# Antibody Fv design against a CBM-cenC domain protein

The target was a CBM-cenC domain-containing protein from Xanthomonadales, and the sequence used may be a single domain of it. The binding site combined several strands with neighboring loops, including a glycine-rich stretch. All structures and outcomes described here came from computation, not from measurement.

Target sequence: MRYSILLAVTLTCFAANPASAQYTSSRGAEINPYIWGVPKGWTTGGNAELRYGTVIGGIPGGKRAALLLQARGMAENDFGTLMQSISADAYLGRRVRLSAMVSADSNLAANRIALWMRVNDASGRVAAIDDMETRSIPAGQGWQRQEVVLDVPNGAASITFGILLTGSPKGHCCGIVKVSDFKLDIVGNDVPTTAPPLESLPRSPVNLDFSQL

Starting Fv: VH: DVQLQESGPSLVKPSQTLSLTCSVTGDSSTNYYWSWIRKFPGNRLEYMGFVSQDGETYYNPSLKSRISITRDTSKNQYYLDLNSVTTEDTATYYCANLDLDYWGQGTLVTVSA VL: DIVLTQSPATLSVTPGNSVSLSCRASQSVNIFLHWYQQKSHESPRLLIKYADMLVSGIPSRFSGSGSGTDFTLSINSVETEDFGMYFCQQDNGDFWTFGGGTKLEIK

A model of the two together, with the target as the first chain:
């Protein structure tokens, strides 16, 4: 039985509209260069705070990387994510591949590191999801291309995607995940999907006498 | 585990091309970028550049006119060519991954007449 | 390009004492500063990454601190296996550079 920790995460996007900009503090002071911020157009999620930033580096030649910094221990079921949500309109009825180059710190070997994508319908119900639960991105093995492939049904309203980092069984600290070169592509049916099927409800009751543990 | 081993000539004459091979053994599916670094006799380290599995390269601007880094993914080997060497190219040459957290043993190349 | 200046060039210490090694960047590298140890006839070994994150398997007597332009590697109670060269390295900019090194030697 498979449960995604993202199934309970509601879409909480702060839209960058004029009213939101009006609530931003205008201090006039220069930003401390050691303060990390959320990359423009992205938002954060999860039940555990990570620090986020961008840097030119990790791949020389002017490429930029987004960073997820685990700055303190996180419990195994805690996670943080850097994500964005888009309208599904351009992708309806298509197979869609999310890909990125990812490099994860060797200190994160006991953590789960994953690209993820979730498709929601107009009622907010999850229509498709893959968060790499059984195929975590390896830590300490350099940059690797990672991908998630889902079908976007015609009833879809939104696609949410990103990268996540969980805690570890013993709350081990700490490390950085770098991600670069995000792409969201329409692909043909010759490219297999990467998610297991969503678990369906059983057709009848199970374990009513509690004989199975 | 991934293992890195540099190989090539230990002596090269001025004006010739220095050519080295990095042989990678172990699980190569995790090795998208490969770097070359050198250490001069005075303990100065210099990042030389990288090649990716797709053939993308980046070269240190100070070497750009003389350096070529290539790969043969079927042999899991990566190559350094440095043209028109001088005695100032005498150094120990290392291959490493892009994040520089694992390195080969290094090979000393002396450029001498 | 970002120049990393390490000081002192040589540091003599009696085993059991503690030391601090300095690395100063010509412009901010944020936290993207890493420390390596290199003993004679060995390859560089990563000790500290991202200024203060100890690499798995490195003894806890090693620690790092700093951000921006000023960074310190500290060794509490130096042991005989700690003697050798120490380098800082930055990967914040388009060009990756190393410091000139500090030689840690027995007093």

Numbering is sequential along each chain and follows no antibody scheme. Binder residues are marked VH or VL, and unmarked residues belong to the target.

In the starting model, VH Tyr33 and VH Leu98 lay against Ile59 and Trp143, while VH Phe50, VH Tyr58 and VL Trp96 gathered around Pro60. Salt bridges joined VH Glu56 to Lys63, VH Asp99 to Lys178 and VL Lys49 to Asp105. Each candidate was built from and compared with the reference, the best design up to that point.

1. VH N31S, VL V29I and VL M53I together gave a predicted gain, and this candidate became the reference. In CDR-H1, VH Asn31 had only grazed Gln141, whereas serine lay lightly along Gln141 to Gln144. In CDR-L2, VL Met53 had rested on Ile176, and isoleucine added Gly175. VL position 29 in CDR-L1 had no lasting target contact either way. A small residue beside the loop and a less flexible hydrophobic one on Ile176 may both have fitted better, but their contributions could not be separated.

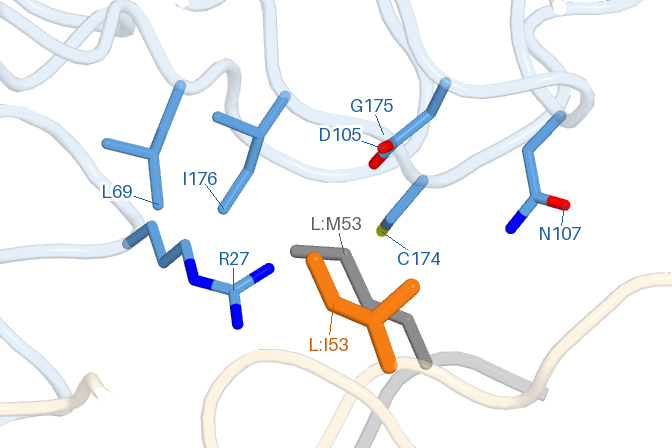
VL M53I is shown near Cys174, Gly175 and Ile176, with the old side chain gray, the new one orange and target residues blue. Dashes in these pictures mark polar contacts in a single prediction; the text goes by what most predictions agree on, which may be fewer bonds.

2. With VH S28G in CDR-H1, the candidate ranked higher and replaced the reference. Serine had leaned on Gln141, while glycine formed a hydrogen bond to it through the backbone. Glycine allows backbone angles that other residues resist, which may have let the loop settle against the target. Elsewhere, VL Tyr50 stopped packing against Lys178.

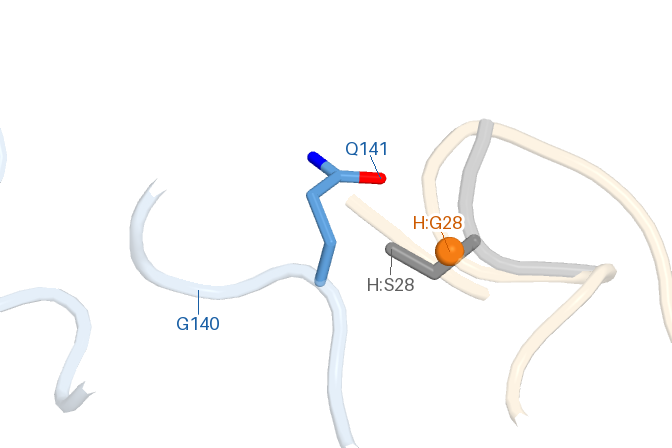
VH S28G is shown beside Gly140 and Gln141.

3. Combining VH L98I, VL F32Y and VL Y50D led to a large predicted loss, so the reference was kept. In the reference, VH Leu98 of CDR-H3 sat on Trp143, and VL Phe32 of CDR-L1 covered Val55, Ile56, Gly57 and Leu67. VL Tyr50 of CDR-L2 lay on Leu67 and Ile176 and hydrogen-bonded to Lys178. The candidate could not be placed reliably on the target, so its contacts were unknown. Trading a ring for a charge over hydrophobic residues was one plausible cause, although the altered branching or the added hydroxyl could also have mattered.

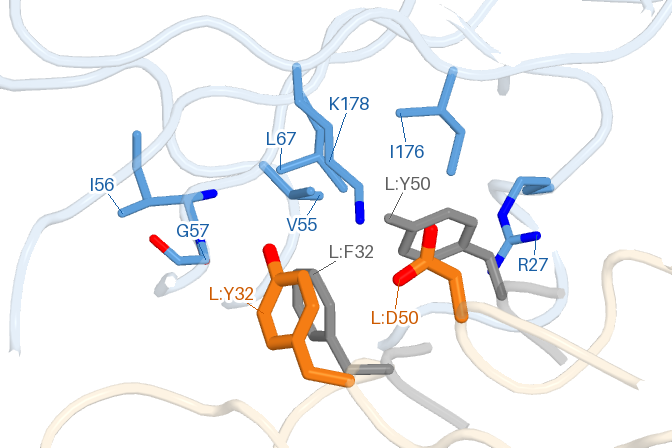
VL F32Y and VL Y50D are shown with Val55, Leu67, Ile176 and Lys178.

4. VL V55A in CDR-L2 and VL D91E in CDR-L3 left the ranking about level, and neither was retained. Before and after, VL position 55 only brushed Asn107 and VL position 91 only brushed Gly58. Elsewhere, VH Asp54 gained a salt bridge to Arg145, VL Ile31 reached Tyr34, and VL Asp52 exchanged a salt bridge with Arg27 for a hydrogen bond to Tyr34. These shifts brought no net predicted benefit.

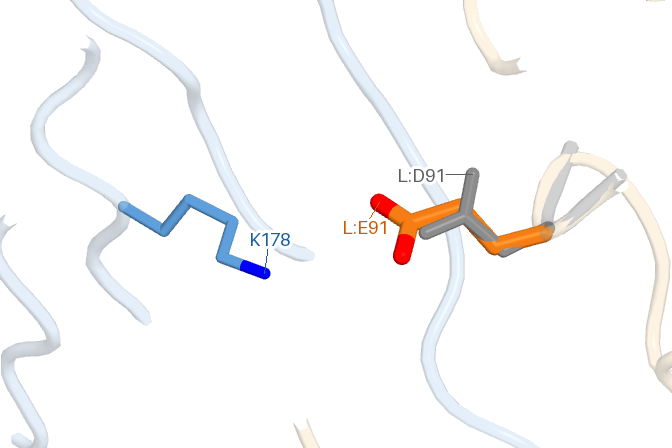
VL D91E is shown near Lys178.

5. On its own, VL D91E was computed to be roughly neutral, and the reference stood. The longer acid kept its faint contact with Gly58 and came within reach of Lys178. It formed no salt bridge there, which may explain why approaching an opposite charge did so little.

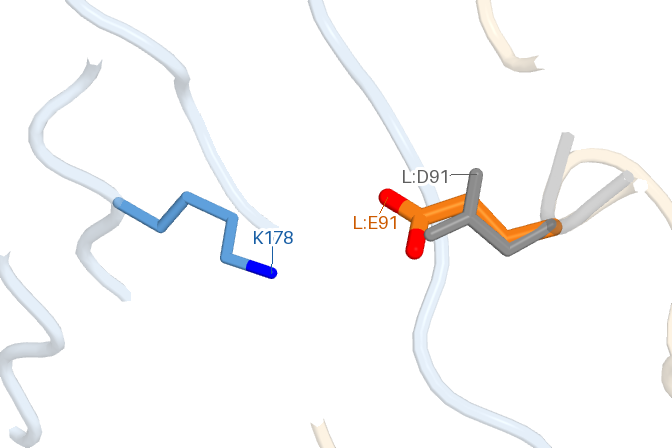
The single change VL D91E is shown with Lys178.

6. VH S31Y with VL I31V was predicted to diminish binding sharply, and both were discarded. VH Ser31 had hydrogen-bonded to the backbone of Trp143. Tyrosine bonded to the backbone of Gly140 instead and lay across Gln141 and Gly142. In CDR-L1, VL Ile31 had skimmed Arg27, Val55 and Leu69, while valine settled on Tyr34. The hydrogen bonds from VH Gly28 to Gln141 and from VH Tyr33 to Lys63 disappeared, as did the salt bridge between VL Asp52 and Arg27. The bulky ring may have displaced CDR-H1, though a role for the valine could not be excluded.

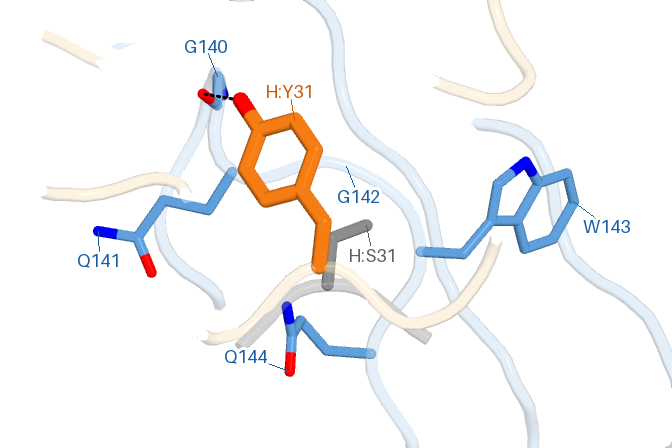
VH S31Y is shown against the target segment from Gly140 to Gln144.

7. For VL F32L paired with VL D91E, the predicted effect was positive, and this became the new reference. Leucine kept the phenylalanine's contacts with Val55 and Gly57 but gave up Ile56 and Leu67. VL Glu91 now made a backbone-to-backbone hydrogen bond with Gly58, and VL Asp94 made one with Gly61. VH Tyr47 also reached Pro60, and VH Asp54 paired with Arg145. Since VL D91E alone had been neutral, the gain probably came from the leucine or from the combination. A smaller side chain may have let CDR-L3 approach the exposed backbone of the target's glycines.

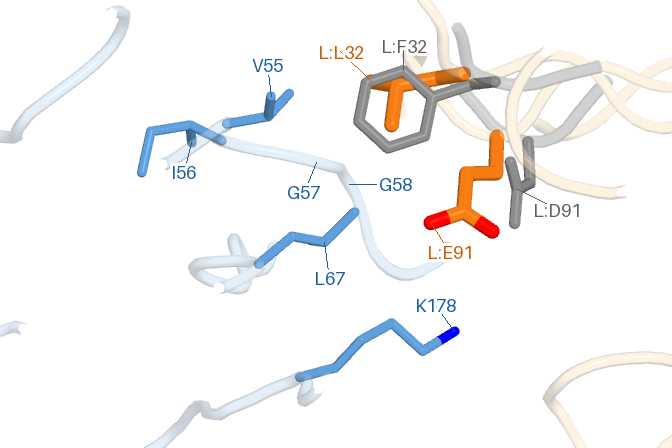
VL F32L and VL D91E are shown with Val55, Gly57, Gly58, Leu67 and Lys178.

8. VH T30A and VL I53L made little predicted difference and were not carried forward. In CDR-H1, alanine lost the threonine's hydrogen bond to Gln144 and kept only a slight contact. VL Leu53 covered Cys174 and Ile176 as isoleucine had. The hydrogen bond therefore seemed dispensable, perhaps because water could satisfy the same polar groups.

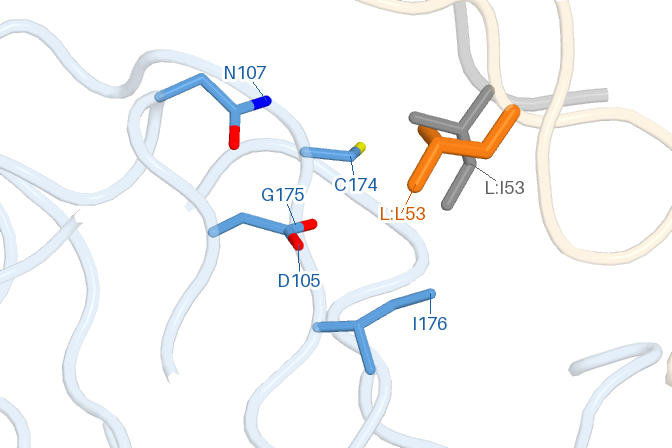
VL I53L is shown beside Cys174, Gly175 and Ile176.

9. A candidate carrying VL L54A and VL E91Q ranked about even with the reference, which stayed in place. Shortening VL Leu54 in CDR-L2 removed only a marginal contact with Asn107. VL Gln91 preserved the backbone hydrogen bond with Gly58, suggesting that the negative charge was not needed there.

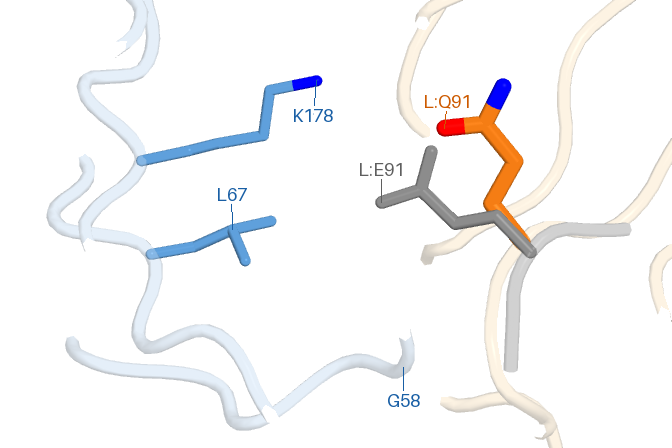
VL E91Q is shown with Gly58, Leu67 and Lys178.

10. VH T30L plus VH L98A was computed to be strongly unfavorable and was dropped. VH Leu30 still hydrogen-bonded to Gln144, through its backbone, but VH Ala98 scarcely reached Trp143, where leucine had packed. VH Tyr33 lost Lys63, VH Tyr47 lost Pro60, and VH Phe50 slid from Ile59 to Gly61. New contacts of VL Asn30 with Val55 and VL Trp96 with Ile59 did not compensate. A gap beside Trp143 was the likelier cause, although neither change was tested alone.

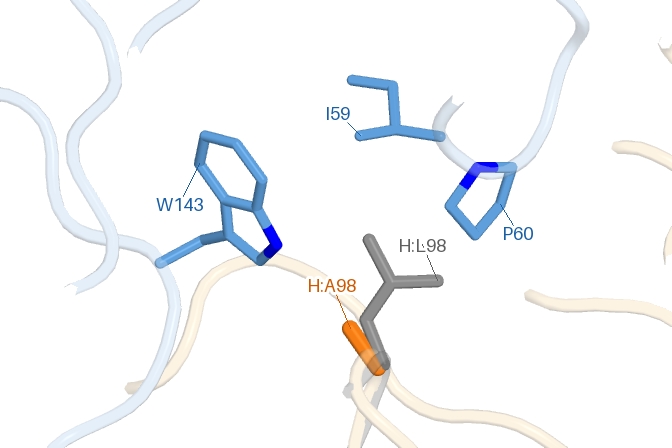
VH L98A is shown with Ile59, Pro60 and Trp143.

11. With VL N30D, VL I31N and VL W96M, the design ranked lower, and the reference was unchanged. In CDR-L1, VL Asp30 stayed on Trp36 as asparagine had, while VL Asn31 left the isoleucine's place on Val55 and moved to Trp36. In CDR-L3, methionine still met Pro60, but without tryptophan's broad ring. VH Leu98 gained contact with Pro60 and VL Lys49 with Ile176. Poorer hydrophobic cover of Val55 or Pro60 could explain the loss, as could the added charge.

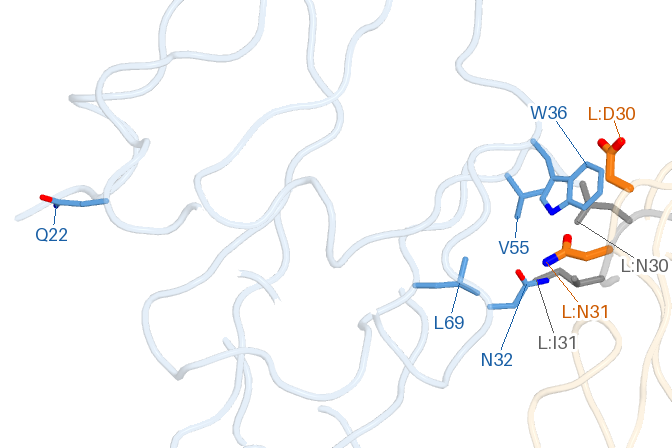
VL I31N and VL N30D are shown near Trp36, Val55 and Leu69.

12. VL I53T produced neither a predicted gain nor a loss and was not adopted. Threonine kept the contact with Cys174, lost Ile176 and hydrogen-bonded to Arg27. The polar contact may have offset the lost packing, as could happen at a partly exposed position.

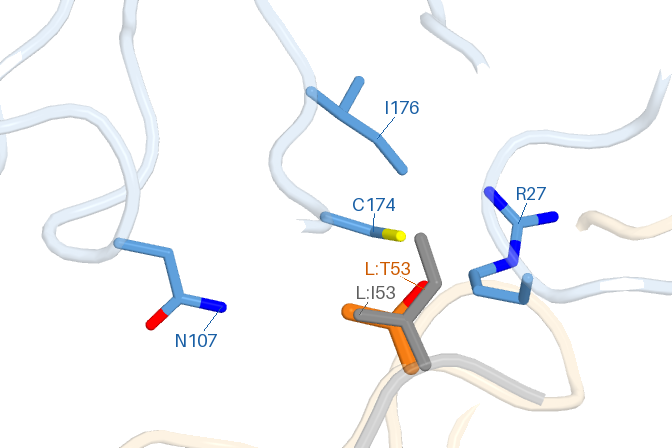
VL I53T is shown with Arg27, Cys174 and Ile176.

13. The predicted effect of VH Y58F with VL D52L was negligible, so the reference remained. In CDR-H2, phenylalanine lay on Pro60 and Gly61 just as tyrosine had, implying that the hydroxyl added little. In CDR-L2, VL Asp52 had been only loosely near Ser25 and Ser26, and leucine found no stable partner.

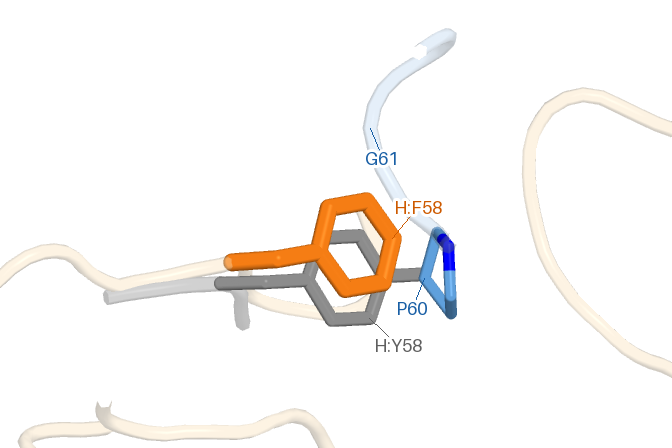
VH Y58F is shown against Pro60 and Gly61.

14. After VL N30I, the ranking was essentially unchanged, and the reference was kept. Asparagine had rested on Trp36, whereas isoleucine turned to Val55. One packing contact apparently substituted for the other.

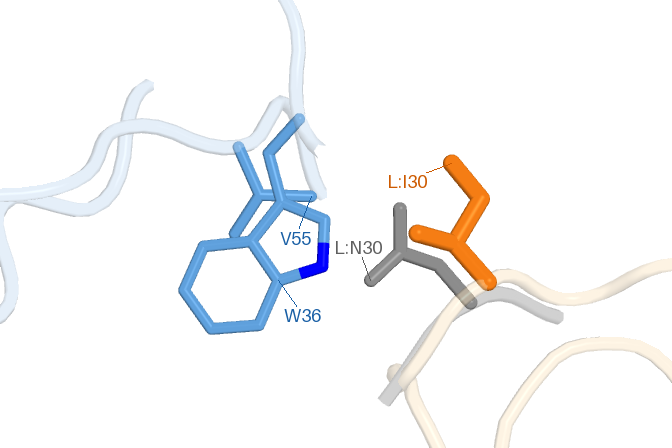
VL N30I is shown with Trp36 and Val55.

Candidate 7 was the best design overall. It ranked far higher than the start, and its interface was predicted with confidence. It carried VH S28G and N31S, along with VL V29I, F32L, M53I and D91E.

Final Fv: VH: DVQLQESGPSLVKPSQTLSLTCSVTGDGSTSYYWSWIRKFPGNRLEYMGFVSQDGETYYNPSLKSRISITRDTSKNQYYLDLNSVTTEDTATYYCANLDLDYWGQGTLVTVSA VL: DIVLTQSPATLSVTPGNSVSLSCRASQSINILLHWYQQKSHESPRLLIKYADILVSGIPSRFSGSGSGTDFTLSINSVETEDFGMYFCQQENGDFWTFGGGTKLEIK

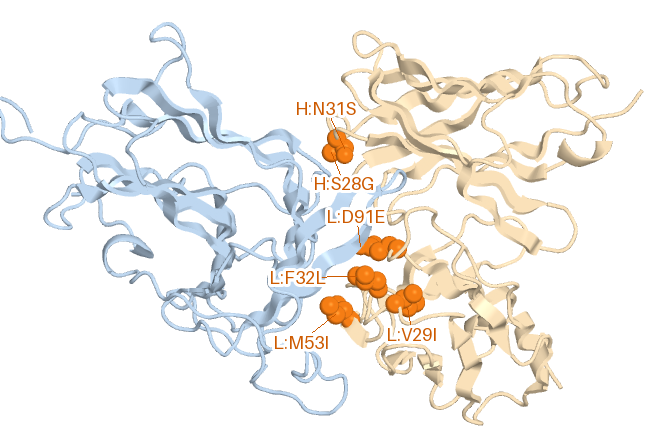
The final complex is shown with the target in pale blue, the binder in pale orange and the side chains that differ from the start as orange spheres.

The predictions favored a binder that combined hydrophobic packing with close backbone contact. Along Gln141 to Trp143, they favored small residues, glycine at VH 28 and serine at VH 31. Trp143 was covered by VH Tyr32, VH Tyr33 and VH Leu98, and Pro60 by aromatic rings at VH 47, VH 50, VH 58 and VL 96. On Val55, the preferred design used aliphatic residues at VL 31 and VL 32, with the CDR-L3 backbone bonded to Gly58 and Gly61. VL Tyr50 bridged Leu67, Ile176 and Lys178. VH Asp54, VH Glu56, VH Asp99 and VL Lys49 complemented the target's charges, but were never varied.

Several substitutions at VL 30, 52 to 55 and 91 were tolerated without predicted benefit, as were VH Ala30 and VH Phe58. The predictions argued against bulk at VH 31, replacing VH Leu98, losing the rings at VL 50 or VL 96, and a smaller or polar residue at VL 31. Each of those cautions came from changes made in combination, so none was established individually.